Designing a minibinder against a BrnT family toxin

A tyrosine juts from a helix of the target, offering both a ring to lean against and a hydroxyl for hydrogen bonding. Beside it lies a sheet with exposed hydrophobic side chains, bordered by lysines. The protein is a BrnT family toxin from a Candidatus Woesearchaeota archaeon.

Target sequence: MKFDIIRIDPLTERKIYEKHNILTKEIILVLKENRPIFKKVGGDQIIAIGLYNRYITIFFRYNPKKKQATITTAYPSDKKQIKYYKKIRM

The starting binder has 91 residues: EKKEDRFRIDVEIEKRKDKNGKERTFLVIRIYDGEGVFKFDIPFSKYYGPDSSGFKKAIKEAAKYFDEDPDDLASQIKFAIAIAIEYDEEQ

Here is the predicted structure of the unmutated complex.
């Protein structure tokens, strides 16, 4: 999956940082560089799971014409999500 | 185990016929915490993602039922949906 644009609303960015201590730079790095897995959830919604210092799970809407991700939330991955990532990426 | 292992979330893909005999797909979602269960269903297609108003309402009600953060519960449910879609596509 390729990204030309990664957008995050300022209120969403603040909420993610305050609730989960996740910086937007971590989200961007996971999406673009660290071999994340991507899974469809329905509609234009995608989950990414990846590793940058720690495993994080990122929810975003994807527009394939613009190659644009719009971040809706992110949080530290739980044990089930980490296990799933490792199964696929070994 | 507190929040990581609190819930088991089962997602079933169920086909139903409408009044015209046309087949429609629903996700049937069951959330278990070991003492209770919360169940709801939503229509499923490429156009009905887990951000529909019906889905958001069901999440708020489930979170209230379990006294849980609705954002954390929604995240767990969306992951369970993604796994169910993958399994169904592999069949």
């Amino acid at each position: 999956m390729k990204f030309d644009i990664i957008r995050i609303d300022p209120l969403t960015e603040r909420k993610i940082y305050e609730k989960h201590n996740i910086l937007t730079k971590e989200i961007i790095l996971v999406l673009k560089e660290n071999r994340p897995i991507f899974k469809k959830v329905g509609g234009d919604q995608i989950i990414a799971i990846g590793l940058y210092n720690r495993y994080i799970t990122i929810f975003f809407r994807y527009n394939p014409k613009k190659k644009q991700a719009t971040i809706t939330t992110a949080y530290p991955s739980d044990k089930k999500q980490i296990k799933y990532y490792k199964k696929i990426r070994m | 185990e507190k929040k990581e292992d609190r819930f088991r979330i089962d997602v079933e893909i169920e086909k139903r016929k409408d009044k015209n005999g046309k087949e429609r797909t629903f996700l049937v979602i069951r959330i278990y915490d070991g003492e209770g269960v919360f169940k709801f269903d939503i229509p499923f297609s490429k156009y009905y993602g887990p951000d529909s108003s019906g889905f958001k309402k069901a999440i708020k009600e489930a979170a209230k039922y379990f006294d849980e953060d609705p954002d954390d519960l929604a995240s767990q449910i969306k992951f369970a949906i993604a796994i169910a879609i993958e399994y169904d596509e592999e069949q």

All the complexes here are models, and every binding outcome is a prediction drawn from them, with nothing measured.

That tyrosine is the target's Y84. The binder's second helix runs past it and across target V41, I49, F59 and Y75. Each round mutates the parent, the best binder so far.

Round 1. E1R/E86M sharply reduces predicted binding. Binder E1 has no stable contact, but E86, on the second helix, forms a salt bridge with target K39 and a hydrogen bond with Y84. Methionine cannot replace that chemistry, making it the likelier cause. The variant has no reliable placement, so its contacts are unknown.

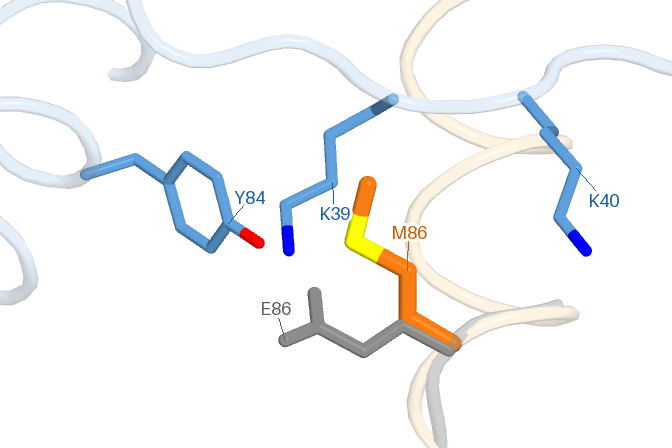
E86M overlaid on the parent's pose near target K39 and Y84, with the old side chain gray, the new one orange and target residues blue. These views use one predicted model apiece and draw its polar contacts as dashes; a bond that most other predictions lack is treated as absent in the text.

Round 2. With S75D/I85T, predicted binding is reduced. Binder S75 sits against target F59 and Y75, and I85 against V41. The model cannot place this variant with confidence, plausibly because it pushes a charge toward aromatic rings and makes a hydrophobic contact more polar.

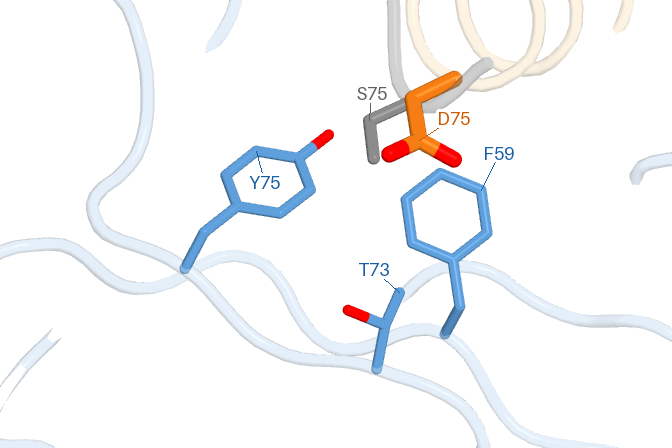
S75D beside target F59, T73 and Y75.

Round 3. F7Y/F79K reduces predicted binding by a wide margin. Binder F7 bonds to target K80 through its backbone, which tyrosine could also do. F79 nestles among target I49, K80, Q81 and Y84, so replacing its ring with a charge probably explains why no convincing complex emerges.

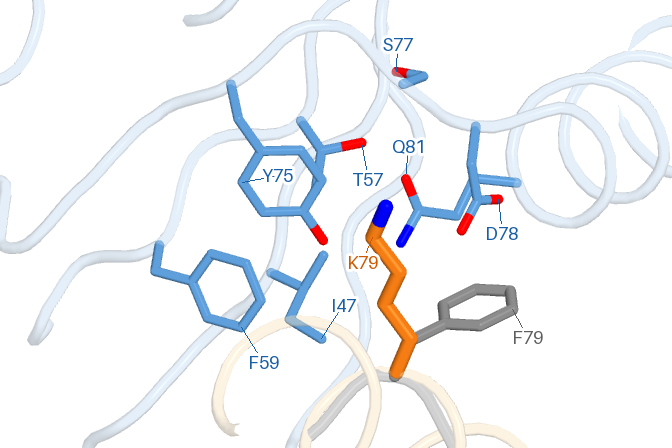
F79K overlaid on the parent's pose near target I47, F59, Y75 and Q81.

Round 4. Predicted binding falls steeply with F44Y/D71A/F79N/I85T. Binder F44 only grazes the target, but D71 pairs with target K15, while F79 and I85 supply hydrophobic contact. The placement becomes uncertain, and the lost charge and lost nonpolar surface could both contribute.

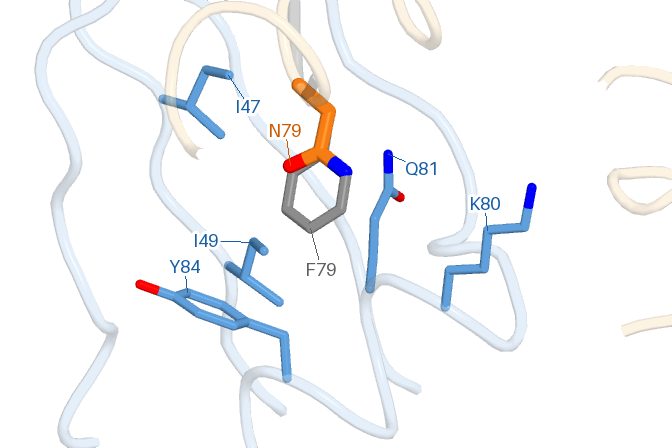
F79N overlaid on the parent's pose among target I49, K80, Q81 and Y84.

Round 5. F44Y/S75E/F79Y/I83V leaves predicted binding greatly reduced. Glutamate brings bulk and charge toward target F59 and Y75, tyrosine adds a hydroxyl to binder F79's ring, and valine shortens a side chain resting on target Y84. Without a dependable model, these effects cannot be separated.

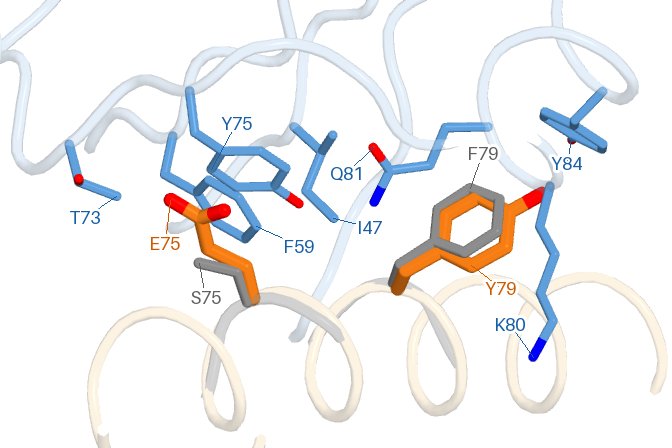
F79Y and S75E overlaid on the parent's pose near target F59, Y75, Q81 and Y84.

Round 6. For G49A/D71N/K78R/I83V, predicted binding is much reduced. These substitutions look mild, yet the binder no longer settles into a credible position. Asparagine removes the charge facing target K15, and arginine puts a broader charged group where binder K78 lies across target V41 and F59. Trimming binder I83 or stiffening the G49 loop may also matter.

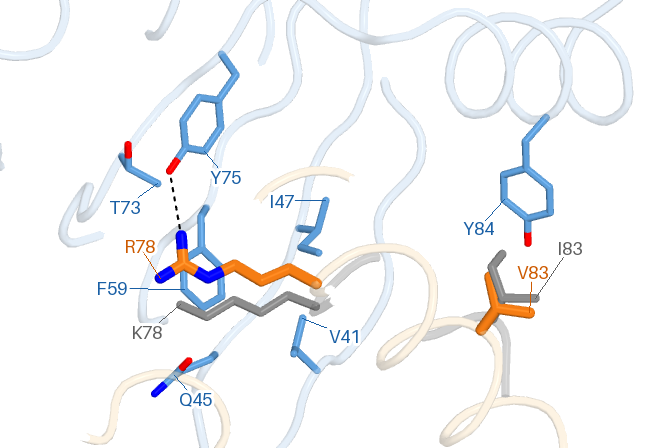
K78R and I83V with target V41, F59 and Y84.

Round 7. E1Y/D72W leaves predicted binding essentially unchanged. Binder position 1 stays free, and W72 gives up the aspartate's salt bridge to target K19 without finding a lasting partner. Hydrogen bonds appear from binder S75 to target Y75 and from binder Q76 to target D78, perhaps compensating. The parent stays.

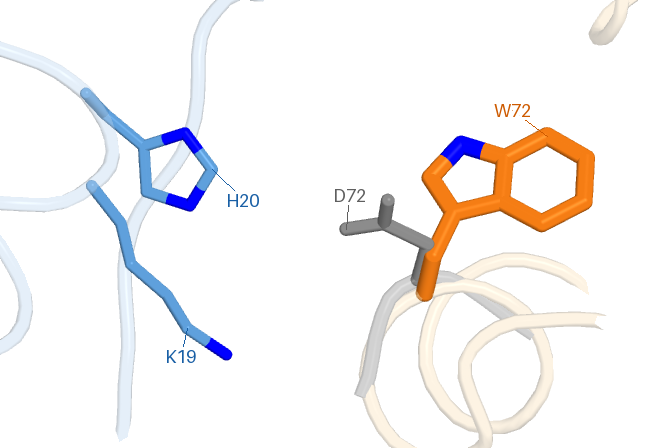
D72W near target K19 and H20.

Round 8. K46Y/E86I brings a large reduction in predicted binding. Binder K46 meets target G43 backbone to backbone, a bond that needs no particular side chain. Isoleucine, however, cannot make E86's polar links to target K39 and Y84. No trustworthy complex results, which echoes round 1.

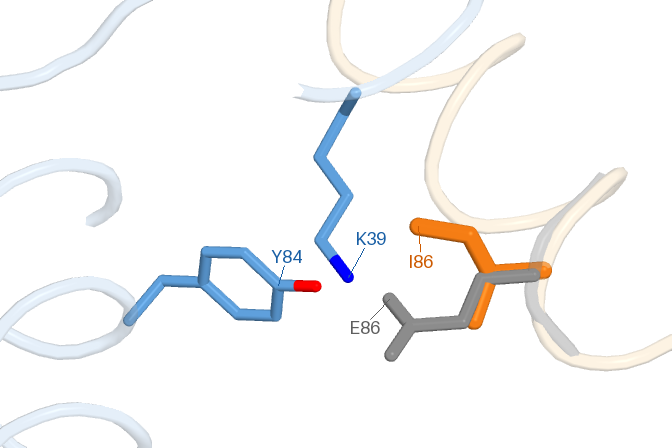
E86I overlaid on the parent's pose beside target K39 and Y84.

Round 9. Predicted binding is heavily reduced by E4L/P50L/F79Y/E86L, and the docking is uncertain. In the parent, E4 touches target K79 and P50 fits against target V41, G42 and Q45. Leucine changes the shape of both contacts and removes E86's charge, so the hydroxyl at binder position 79 cannot be singled out.

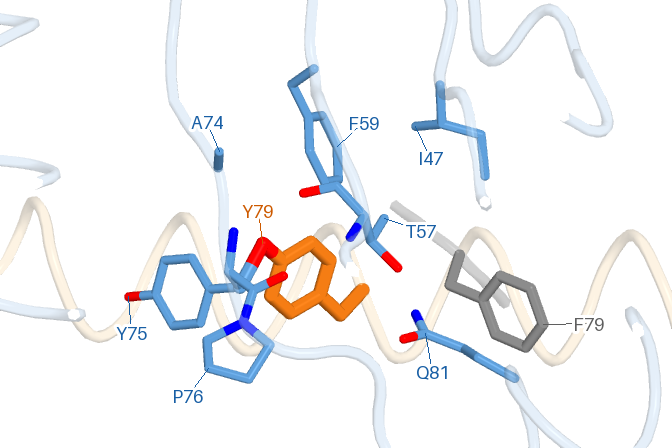
F79Y near target I47, F59, Y75 and Q81.

Round 10. E4A/F44W/F79Q/A82F strongly reduces predicted binding. Glutamine takes away the binder ring next to target I49 and Y84, while phenylalanine enlarges A82, which already skims target K39, K40, V41 and I47. A gap beside a crowded spot could explain the lack of a settled fit, though the two loop mutations may contribute.

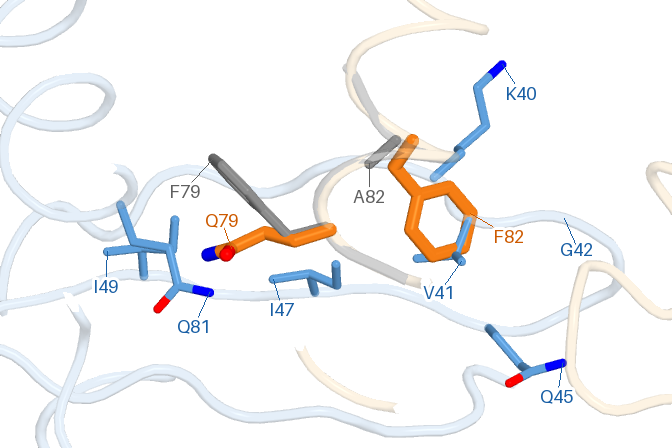
F79Q and A82F overlaid on the parent's pose near target V41, I47, I49 and Q81.

Round 11. D51K/F79W reduces predicted binding. Binder D51, in a loop, forms a salt bridge with target R61, which lysine would be expected to repel. Tryptophan keeps position 79 aromatic but may be too large. Either could account for the poorly defined complex.

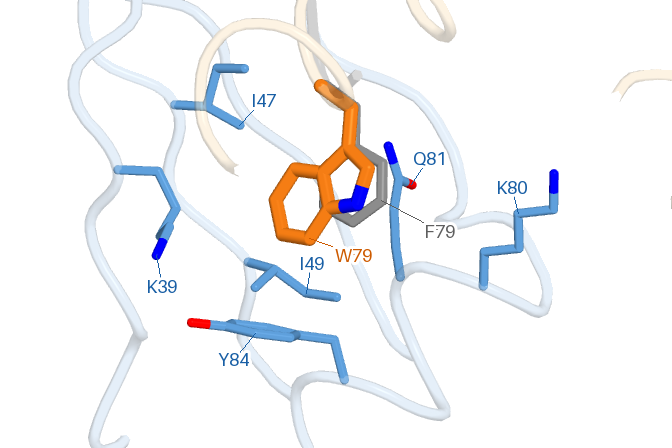
F79W among target I49, K80, Q81 and Y84.

Round 12. With Y48W/S52E/Q76K/K78L, predicted binding is improved. Binder E52 gains a salt bridge to target R61 where serine had no stable partner, and K76 turns a glancing contact with target D78 into another. L78 lies against target F59, though without the lysine's contact with V41, and W48 brushes the target around G43. Binder S75 also loses touch with target F59. Better charge pairing and a nonpolar neighbour for F59 plausibly outweigh the losses, but the credit is shared. All four mutations enter the parent.

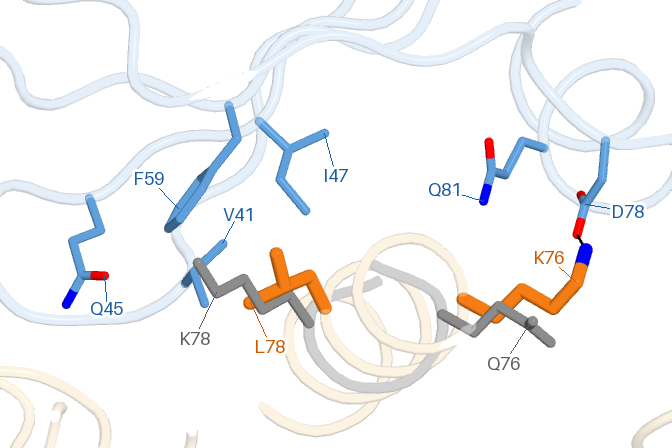
K78L and Q76K with target V41, F59 and D78.

Round 13. Predicted binding drops far below the new parent's with E52K/S75K/K76R/L78V, and no clear pose survives. Lysine at binder position 52 reverses the charge facing target R61, another lysine may crowd target Y75, and valine has less reach toward F59. Arginine could in principle still pair with target D78.

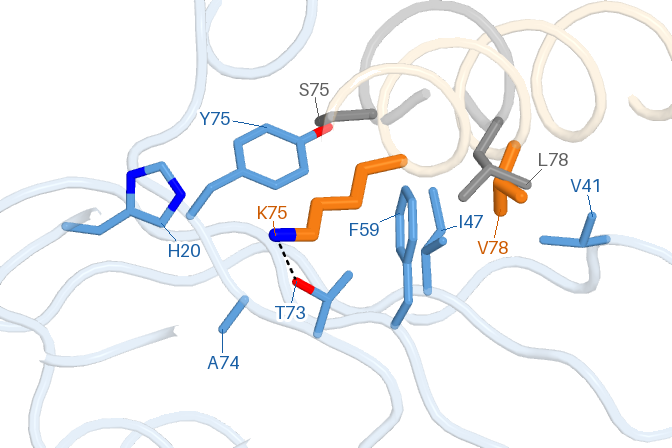
S75K and L78V near target V41, F59 and Y75.

Round 14. E4N/F44M/K76Q/E86A reduces predicted binding severely. It removes the binder charges that pair with target D78 and K39, and alters the residues touching target K79 and G42. The model is too uncertain to read, but glutamine at 76 served in the starting binder, so losing E86 seems the stronger suspect.

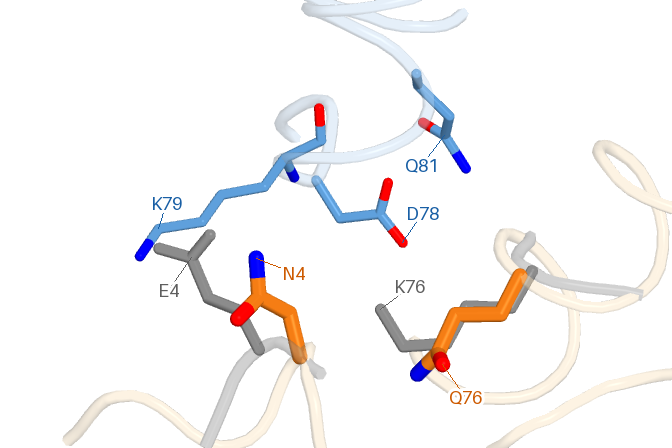
E4N and K76Q overlaid on the parent's pose near target D78, K79 and Q81.

Round 15. Under D69E/A82L, predicted binding is greatly reduced and the placement is doubtful. Glutamate keeps the charge that binder D69 presents to target K19, albeit on a longer arm. Leucine adds bulk close to the target's K39 to V41 strand, suggesting, as in round 10, that binder position 82 has little room.

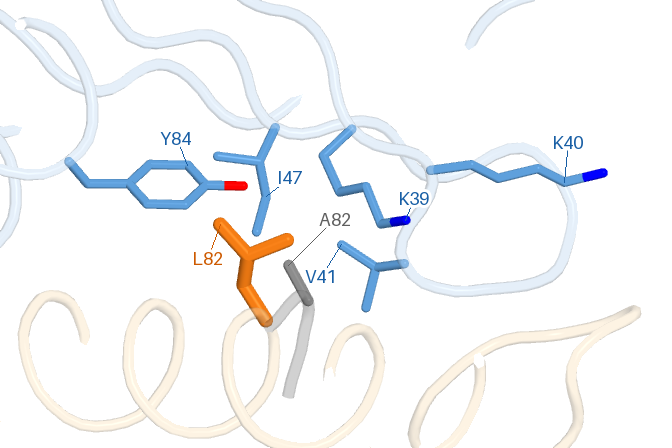
A82L facing target K39, K40, V41 and I47.

Round 16. E4D/D69R/D72E/L78F also yields a steep reduction in predicted binding. Binder D72 has no lasting contact in this parent, but arginine at 69 would face target K19 with a like charge. A ring at 78 may crowd target F59, and D4 may fall short of target K79. No reliable structure distinguishes these explanations.

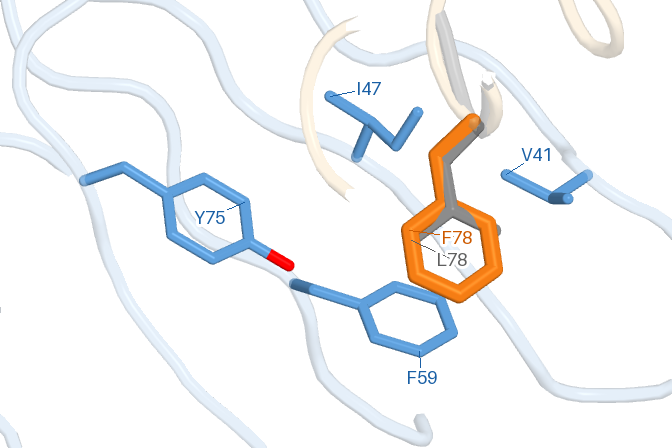
L78F among target V41, I47, F59 and Y75.

Round 17. K2N/Y87E improves predicted binding greatly, and the pose shifts. Binder N2 hydrogen bonds to the backbone of target S77, where lysine made no stable contact. Binder E4 and D5 settle against target P76 and D78, despite D5 meeting a like charge, while F44 and K46 let go of target G42 and G43. Position 87 has no steady partner before or after. Both mutations make the binder more negative, which may suit this lysine-rich site, though the contacts alone do not explain so large a gain. Both are carried forward.

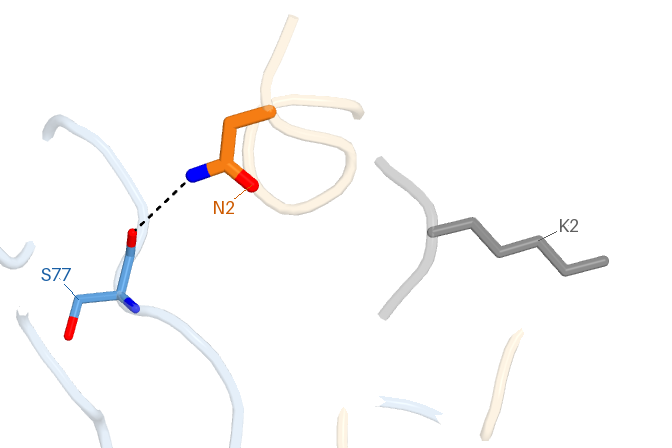
K2N beside target S77, with the old binder overlaid on the new pose.

Round 18. Predicted binding is about unchanged with A74K/I83L. Binder K74 makes fuller contact with target F59 but approaches the positive R61. L83 keeps target Y84 and adds K80, while binder E86 loses its close fit against Y84. Gains and costs appear to cancel, and neither mutation is kept.

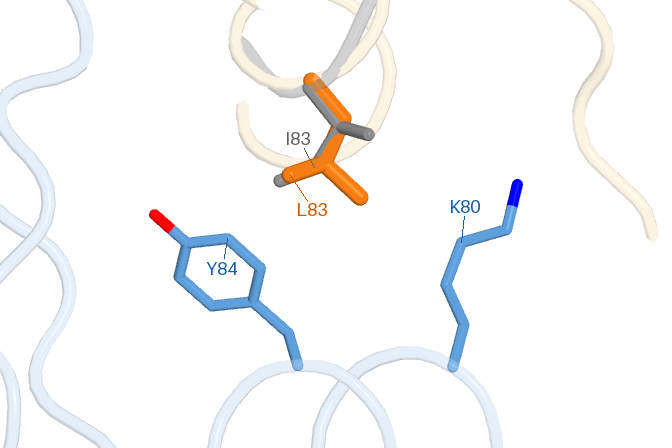
I83L next to target K80 and Y84.

Round 19. E1N/E12D makes no real difference to predicted binding. Neither the binder's tip nor position 12, on its first strand, holds on to the target before or after. Binder D69 picks up contact with target K19 without evident benefit, and the parent stands.

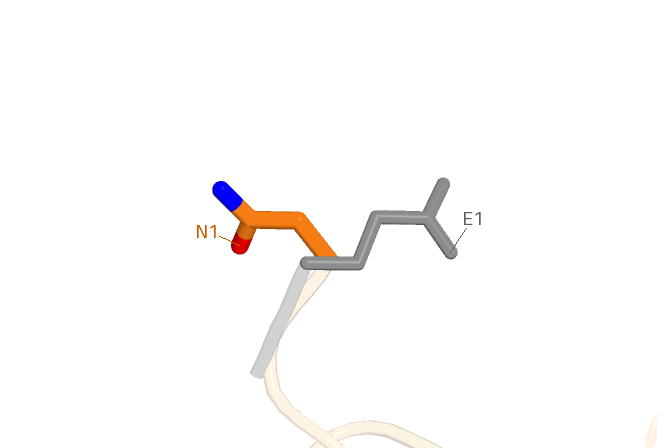
E1N, with no target residue close enough to be drawn.

The best design comes from round 17 and carries K2N/Y48W/S52E/Q76K/K78L/Y87E. Its predicted binding is greatly improved over the start, and its interface is modelled with confidence.

Final sequence: ENKEDRFRIDVEIEKRKDKNGKERTFLVIRIYDGEGVFKFDIPFSKYWGPDESGFKKAIKEAAKYFDEDPDDLASKILFAIAIAIEEDEEQ

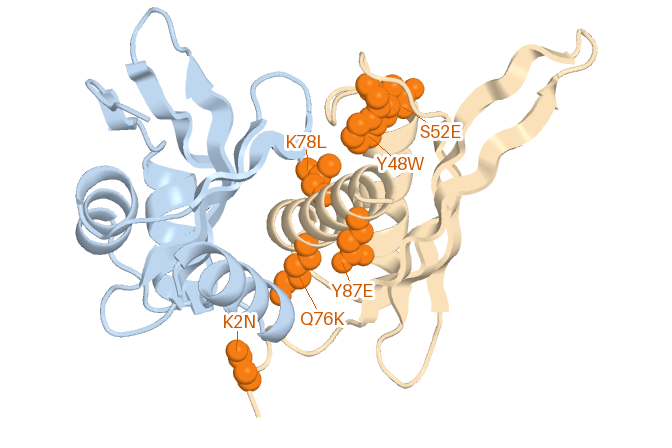
The final complex, with the target pale blue, the binder pale orange and side chains that differ from the start as orange spheres.

The predictions favor a helix with a closely fitted, largely nonpolar face. On the binder, that means phenylalanine at 79 among target I47, I49, K80, Q81 and Y84, leucine at 78 over target V41 and F59, and isoleucine or leucine at 83 against target Y84. Small residues suit binder positions 75 and 82. Every variant that replaces F79 or enlarges S75 or A82 fares worse, though always alongside other mutations.

Around that face, the models favor acidic binder residues: E86 for target K39 and Y84, D51 for target R61, and E68, D69, D71 and D72 for target K15 and K19, although D72 is replaceable in the starting pose. The binder's N-terminal loop adds hydrogen bonds, including N2 to target S77. The salt bridges from binder E52 and K76 do not appear in the final model, so they look less central. Avoid removing the acid at 86, swapping acids for bases opposite target K19 or R61, and putting charge or extra bulk where the helix meets the target's sheet.